# Substitutions in a nanobody designed against a phosphohistidine phosphatase

The target is a phosphohistidine phosphatase from Planctomycetota, possibly a single domain of a larger protein.

Target sequence: MELFVIRHAKAADRDPEQWPDDSLRPLTREGAREFERVARRVGKWRPGVDMVLSSGWLRAWDTARILQAHAGWPKPARTKLLEGSDAGSVAAIAAFIAEQPVVARIAIVGHEPVLGHLVSALVSSNSGLRLDLRKGSVAWLRGAPGAMELCGLLVPAMLRTR

Starting nanobody (VHH, 122 residues): QVQLVESGGGVVQAGGSLRLSCAASGSLSDFDIAAWYRQAPGNVRRLVAAIFGDEDTINYEDSVRGRFTISRDNAENTVSLQMNSLKPEDTAIYYCNVFYDRASSPFIPSSWGQGTQVTVSS

The predicted pose of the binder on its target:
């Protein structure tokens, strides 16, 4: 299978007065534009995925919408699986991925630290790979869950033109 | 599948220099982006430098800007990282990866190799 593990793009700074519900904290204009470049590149490298799943939190959801618009990927679906912040969330996401068809091509959009821990759970225990995805980064994995390997890591800084 | 092999690591004193090389089993002439990453002990894997296949764009991590130079050599079929003014904080395993535009090349790069160790003593 192929799995794209994606951390939401750069969001506004945390501000409890402006966003008392942190799930409504938006992408910055700059963060959205930066991720458009990421989406266009990943769309060129891998133009087809079967499903895109996202946290329902606005910054993740809008990141998934940018993938739809600029990578040409399917309309995203919201899932509460990607909204969690604890060890139970990692196990639940890993179990969901393991239930998918062997040929499935899946993108997930979520939050750190859950995504970094998920990658550690999905790769071979011998890999030594450790990730803490920067905002707007894409980790591209291939293989069977528990024995997946990293095929690529796209970070927004790679695409800066200045 | 394209296999990537990193080389040129070693032990060096602070202020010293090393040149890393990334060799491919296939052609590097048509890559979209080539990049070097590093993982220090107990830390996460992070970008060091990236070069576009057309060489118009080169990007560096801020901590290495001005000290490291990424380049390609078509004759040797390699991507290199020249590392100058090395610091103990540069101690890590260094990995290269190469991305291809699907329209230009149907090949997907293989998994990352074992990397090459760089150790900078103070």
């Amino acid at each position: 299978m192929e799995l794209f593990v994606i951390r939401h793009a750069k969001a506004a700074d945390r501000d409890p007065e402006q966003w008392p519900d942190d799930s409504l904290r938006p992408l910055t204009r700059e963060g959205a534009r930066e991720f458009e470049r990421v989406a266009r590149r990943v769309g060129k490298w891998r133009p087809g995925v079967d499903m895109v799943l996202s946290s329902g939190w606005l910054r993740a959801w809008d990141t998934a919408r940018i993938l739809q618009a600029h990578a040409g990927w399917p309309k995203p679906a919201r899932t509460k699986l990607l909204e969690g912040s604890d060890a139970g969330s990692v196990a639940a996401i890993a179990a969901f991925i393991a239930e998918q068809p062997v040929v499935a091509r899946i993108a997930i959009v979520g939050h750190e630290p859950v995504l970094g821990h998920l990658v550690s759970a999905l790769v071979s225990s011998n890999s030594g790979l450790r990730l803490d995805l920067r905002k707007g980064s894409v980790a591209w994995l291939r293989g069977a869950p528990g024995a997946m390997e990293l095929c690529g890591l796209l970070v927004p800084a790679m695409l800066r033109t200045r | 599948q394209v296999q990537l092999v990193e080389s040129g690591g070693g032990v060096v004193q602070a202020g010293g220099s090393l040149r890393l090389s990334c060799a491919a089993s296939g052609s590097l002439s048509d890559f979209d982006i080539a990049a070097w990453y590093r993982q220090a002990p107990g830390n996460v894997r992070r970008l060091v430098a990236a070069i576009f296949g057309d060489e118009d764009t080169i990007n560096y991590e801020d901590s290495v800007r001005g000290r490291f130079t990424i380049s390609r050599d078509n004759a040797e079929n390699t991507v290199s990282l020249q590392m100058n003014s090395l610091k103990p904080e540069d101690t890590a395993i260094y990995y290269c990866n190469v991305f291809y535009d699907r329209a230009s090349s149907p090949f997907i790069p293989s998994s990352w190799g074992q990397g090459t160790q760089v150790t900078v003593s103070s």

Numbering is sequential along each chain and follows no antibody scheme. The site spans a helical stretch of the target (R41, K44, W45), strands (W140, R142, L150 to L153), a loop (G128 to R134) and the segment from V155 to R160. The starting binder meets it with all three CDRs and with framework residues such as Y37, V44, L47 and W112.

All structures, and the effect of every sequence change, are computational predictions rather than measurements. Each variant is compared with the template, the best design up to that point.

## Y100→R/D101→G/P109→L

These CDR3 residues lie at the margin of the interface. Y100 grazes target W45, D101 brushes K44 and W45, and P109 lightly touches R142 and C151. The variant is expected to be a much weaker binder, and the template is kept. No reliable complex emerges. The light original contacts do not explain so large a loss, though replacing a proline and adding a glycine may loosen the loop.

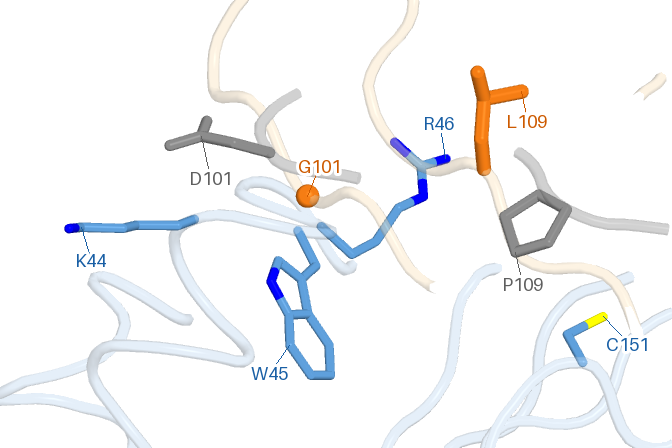
D101→G and P109→L overlaid on the template near target K44, W45, R46 and C151, with old side chains gray, new ones orange and target residues blue. Only one of the repeated predictions is pictured each time, with dashes for its possible hydrogen bonds; a bond that most other predictions lack is treated as absent in the text.

## D32→L/F52→W/S111→K

In CDR1, D32 forms a salt bridge with target R41 and a hydrogen bond to W45. F52 in CDR2 rests against R41 and L159, while S111 in CDR3 skims R142 and E149. Together the substitutions are predicted to impair binding severely and are discarded. The binder has no dependable placement. Leucine cannot make aspartate's polar bonds, tryptophan needs more room and lysine adds positive charge near R142, so any of them could contribute.

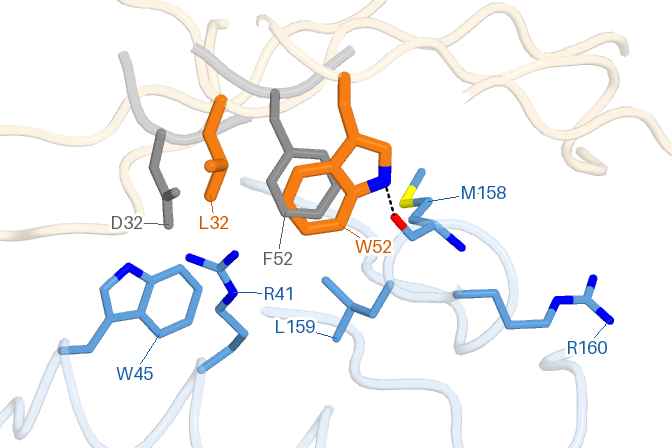
F52→W and D32→L with target R41, W45, M158, L159 and R160.

## F99→L/D101→Q/I108→V

Within CDR3, F99 lies against target W45, G152 and M158, D101 is peripheral to K44 and W45, and I108 has no consistent contact. A far weaker binder is expected, so the template stands. The prediction settles on no particular complex. Leucine may fit the hydrophobic patch poorly, and glutamine removes a negative charge near K44, but the effects cannot be separated.

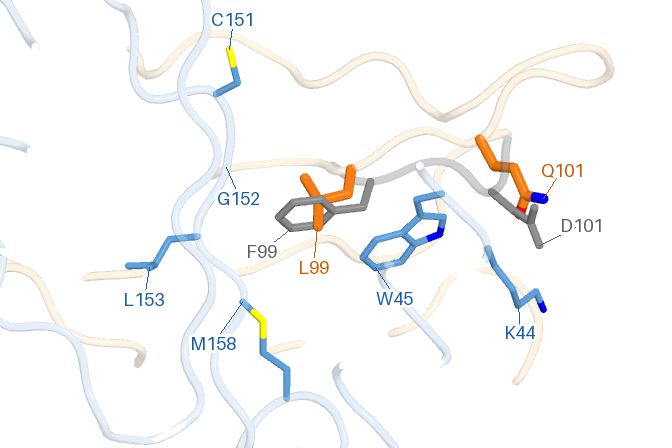
F99→L and D101→Q among target K44, W45, C151, G152, L153 and M158.

## D32→W/I33→Y/N59→F

D32 bonds to target R41 and W45, and its neighbor I33 leans on W45. In CDR2, N59 lies along M158 and R160 and hydrogen-bonds to their backbone. The set is predicted to impair binding greatly and is dropped. Its binding mode is unresolved. The aromatic rings may crowd the interface while displacing the polar bonds of D32 and N59.

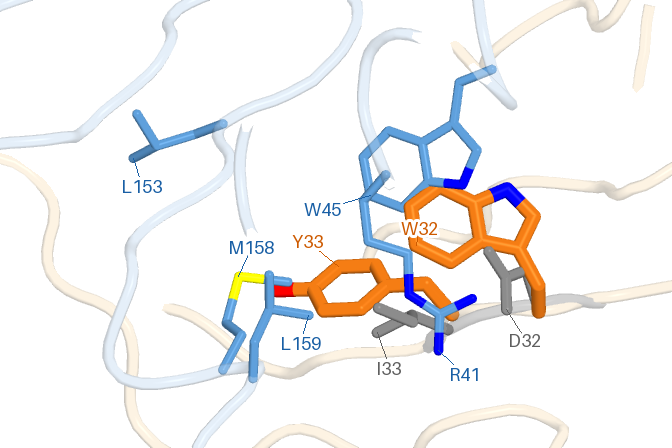
D32→W and I33→Y overlaid on the template beside target R41, W45, L153, M158 and L159.

## N59→G

This substitution removes only the side chain that bonds to the backbone of target M158 and R160. It is expected to give a much weaker binder and is not retained. No trustworthy complex is found. The asparagine probably anchors CDR2 to this segment, although glycine's flexibility could also matter.

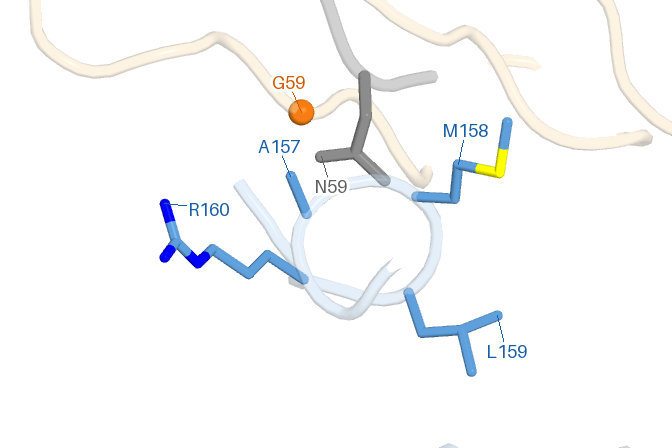
N59→G next to target A157, M158, L159 and R160.

## A50→I/F52→V/F99→N

A50 in CDR2 touches target M158, F52 contacts R41 and L159, and F99 covers W45, G152 and M158. The combination is predicted to impair binding, leaving the template unchanged. The binder moves to a different surface, where I50 meets target M51, V52 meets L53, A77 and T79, and N99 grazes A92 and F96. Enlarging the alanine while removing both rings plausibly spoils the hydrophobic fit at the original site.

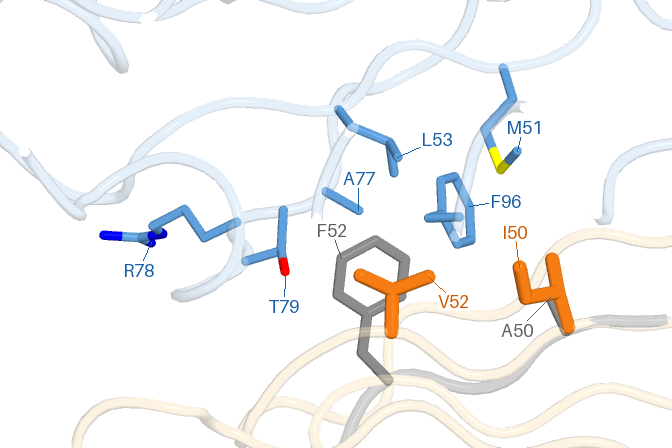
F52→V and A50→I, with the binders overlaid, near target M51, L53, A77, T79 and F96.

## P109→G

P109 in CDR3 makes only glancing contact with target R142 and C151. Replacing it with glycine is predicted to impair binding sharply, and the proline stays. The complex becomes too uncertain to describe. The lost contacts seem too slight to be the cause. More likely, glycine gives up proline's backbone restraint and offers no side-chain interaction in return.

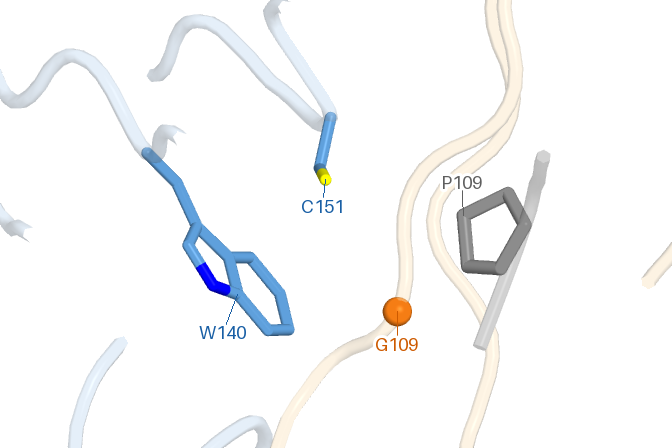
P109→G overlaid on the template near target W140 and C151.

## N59→D

Aspartate keeps the shape of N59, which bonds to the backbone of target M158 and R160, but turns its amide into a carboxylate. The result is expected to be a far weaker binder and is set aside. No convincing placement remains, despite the positive R160 nearby. Aspartate, glycine and phenylalanine all lack a side-chain hydrogen-bond donor, which suggests that the amide's donation to backbone carbonyls is what counts here.

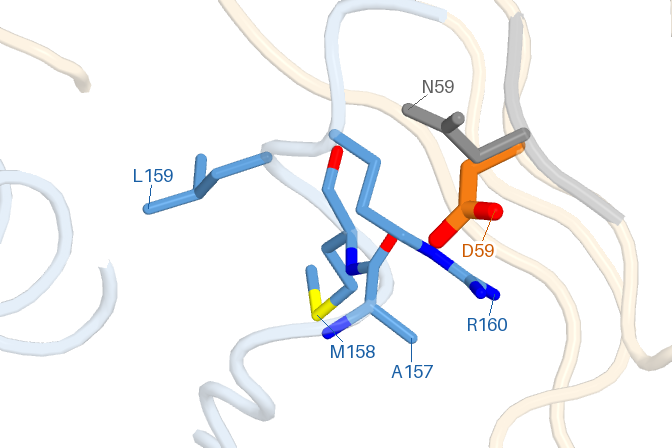
N59→D overlaid on the template beside target A157, M158, L159 and R160.

## I108→L

I108 in CDR3 makes no lasting contact with the target. Its isomer leucine is predicted to leave binding essentially unchanged, so the template is kept. L108 just reaches target W140 and R142, apparently too lightly to matter.

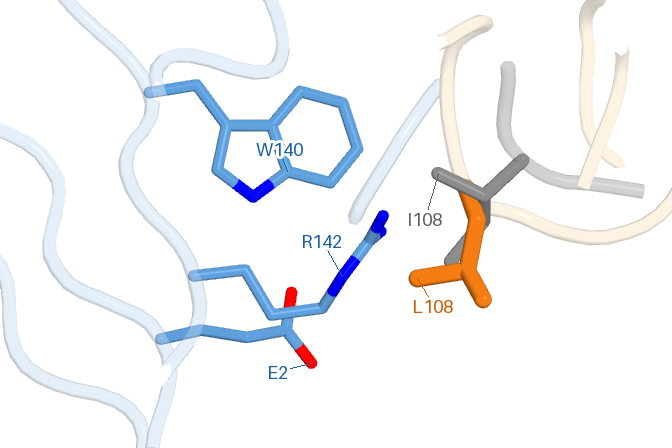
I108→L with target E2, W140 and R142.

## D32→E/F99→Y/S111→L

D32 pairs with target R41 and bonds to W45, F99 sits against W45, G152 and M158, and S111 brushes R142 and E149. This variant is expected to be a much weaker binder and is not carried forward. It has no well-defined bound arrangement. Glutamate keeps the charge but reaches farther, and tyrosine adds a hydroxyl in a hydrophobic patch. Either may disturb a close fit, and an effect of L111 cannot be excluded.

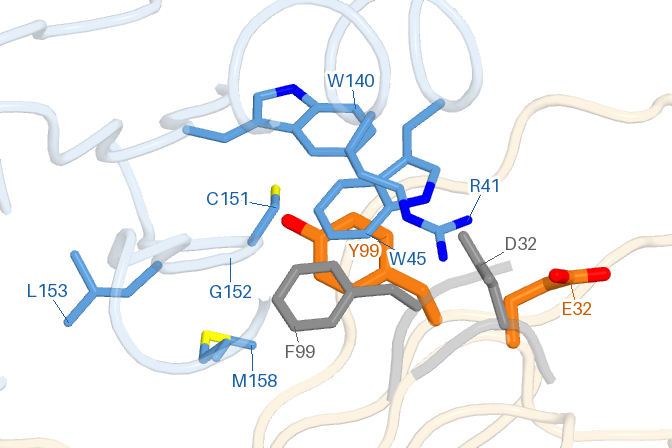
F99→Y and D32→E overlaid on the template among target R41, W45, W140, G152, L153 and M158.

## D32→S

Serine replaces the carboxylate that engages target R41 and W45 with a short, neutral hydroxyl. The change is predicted to impair binding, and D32 is retained. The binder shifts to another pose, with S32 hydrogen-bonded to target T79. Aspartate's charge and reach probably help hold CDR1 at the helix, which is consistent with the variants containing leucine, tryptophan or glutamate here.

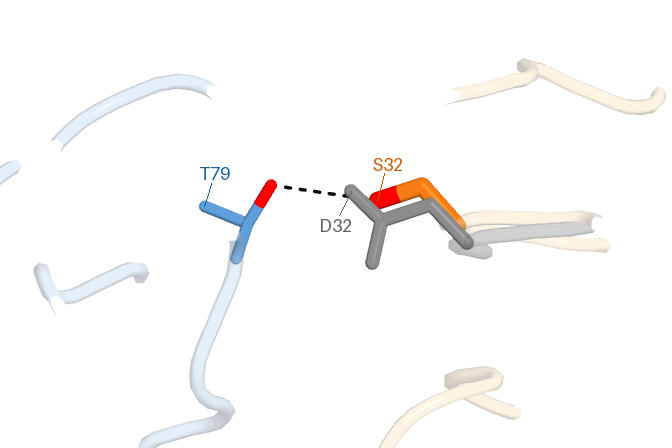
D32→S, with the binders overlaid, beside target T79.

## I33→M/F99→I/P109→D

I33 rests on target W45, F99 contacts W45, G152 and M158, and P109 skims R142 and C151. The variant is expected to be a much stronger binder and becomes the template.

M33 now spans W45 and M158, I99 lies against W45 and W140, and D109 forms a salt bridge with R142. Elsewhere, binder D32 gains contact with K44, F52 reaches M158 and D54 pairs with R41, while L47 loses contact with A157. Methionine may take over the coverage of M158 from F99, and aspartate may repay the loss of proline with a charge pair that glycine and leucine cannot form. No variant isolates these substitutions, so the credit belongs to the set.

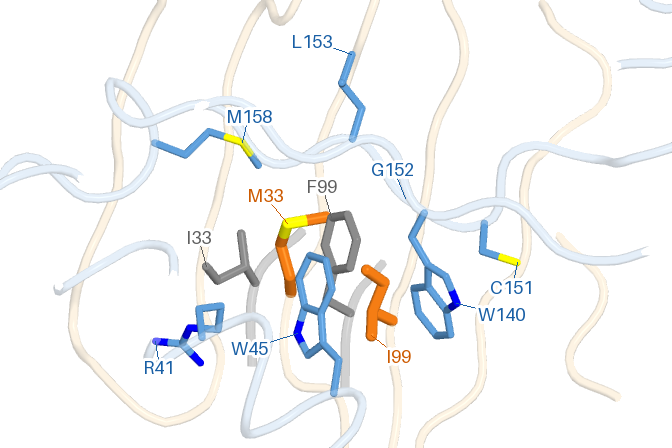
F99→I and I33→M among target R41, W45, W140, G152, L153 and M158.

## D30→S

D30 in CDR1 has no persistent target contact in the new template. Binding is predicted to be about the same with serine, and the substitution is not adopted. S30 likewise stays clear of the target, suggesting that an acidic residue contributes little without a partner in reach.

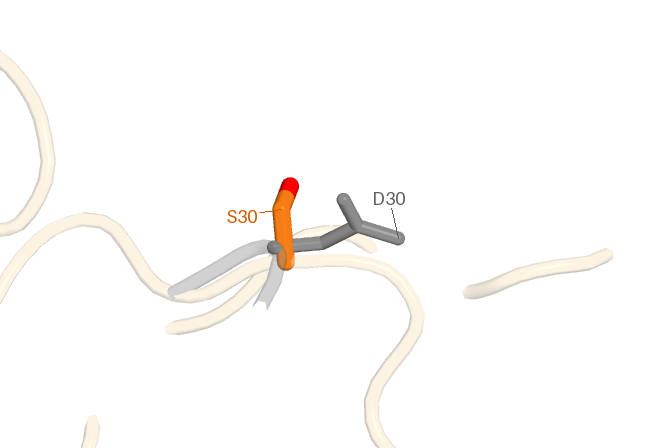
D30→S, with no target residue close enough to be drawn.

## R102→P

R102 in CDR3 touches target K44 and P47 in the starting design but has no stable contact in the current template. Proline is predicted to improve binding, and this variant becomes the template.

P102 itself only grazes K44 and W45. However, binder D101 gains a salt bridge with K44, and D109 gains one with R46 along with contact to W140. Binder I108 gives up its contact with W45 and its backbone hydrogen bond to R46. Proline may hold the loop in a shape that presents both aspartates, and removing a positive charge beside this basic surface may also help.

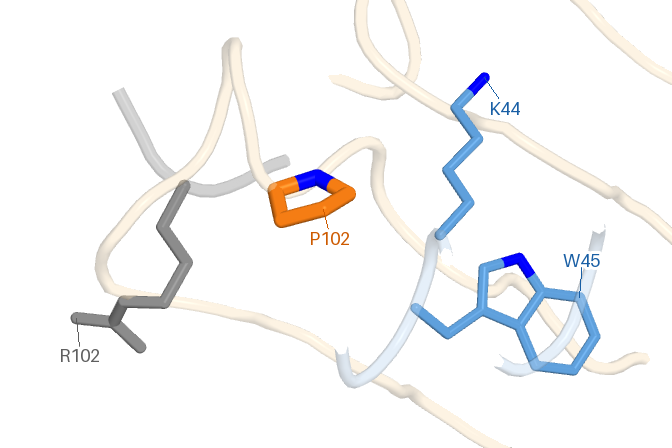
R102→P, with the binders overlaid, near target K44 and W45.

## F52→Y/N97→D/P102→F

F52 now lies against target R41, M158 and L159. In CDR3, N97 hydrogen-bonds to the backbone of C151, and P102 lightly touches K44 and W45. These substitutions are predicted to impair binding heavily and are discarded. The complex cannot be placed with confidence. A hydroxyl added at a packed position, a lost amide donor and a less restrained loop are all possible causes.

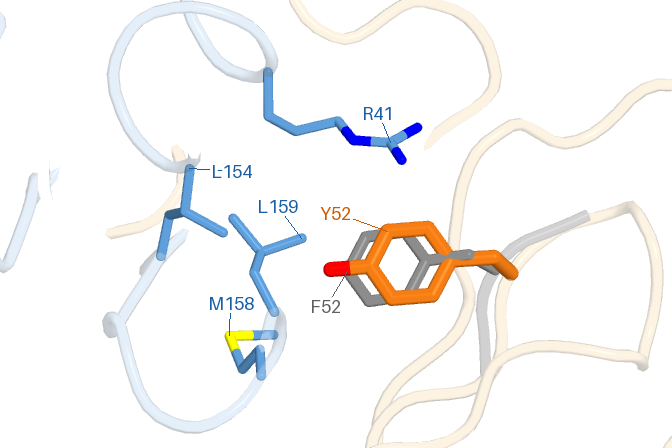
F52→Y overlaid on the template beside target R41, L154, M158 and L159.

## The resulting design

The best design carries I33→M/F99→I/R102→P/P109→D. It is expected to be a much stronger binder than the starting nanobody, and its interface is predicted with confidence.

Final sequence: QVQLVESGGGVVQAGGSLRLSCAASGSLSDFDMAAWYRQAPGNVRRLVAAIFGDEDTINYEDSVRGRFTISRDNAENTVSLQMNSLKPEDTAIYYCNVIYDPASSPFIDSSWGQGTQVTVSS

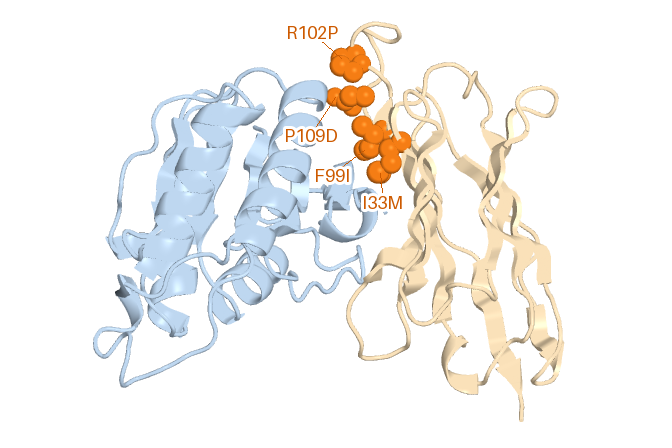
The whole final complex, with the target pale blue, the binder pale orange and side chains that differ from the start as orange spheres.

## What the predictions favor at this site

The predictions favor a hydrophobic center edged with acidic side chains. Binder M33 and I99, supported by L47, A50 and F52, cover target W45, W140 and M158. Around them, D32 and D54 pair with target R41 and K44, D101 with K44, D109 with R46 and R142, and D62 with R160. Proline at binder position 102 appears to help arrange the CDR3 aspartates.

The target's exposed backbone calls for hydrogen-bond partners: N59 at M158 and R160, N97 and S110 at C151, and framework Y37, Q39, R45 and W112 along the adjoining strand and loop. Of these, only N59 is tested alone, and it appears to need its amide.

The clearest changes to avoid are glycine or aspartate at binder position 59, serine at 32 and glycine at 109. Larger aromatics at 32, 33, 52 and 99 also fare poorly, though only in combinations. Serine at 30 and leucine at 108 make little predicted difference.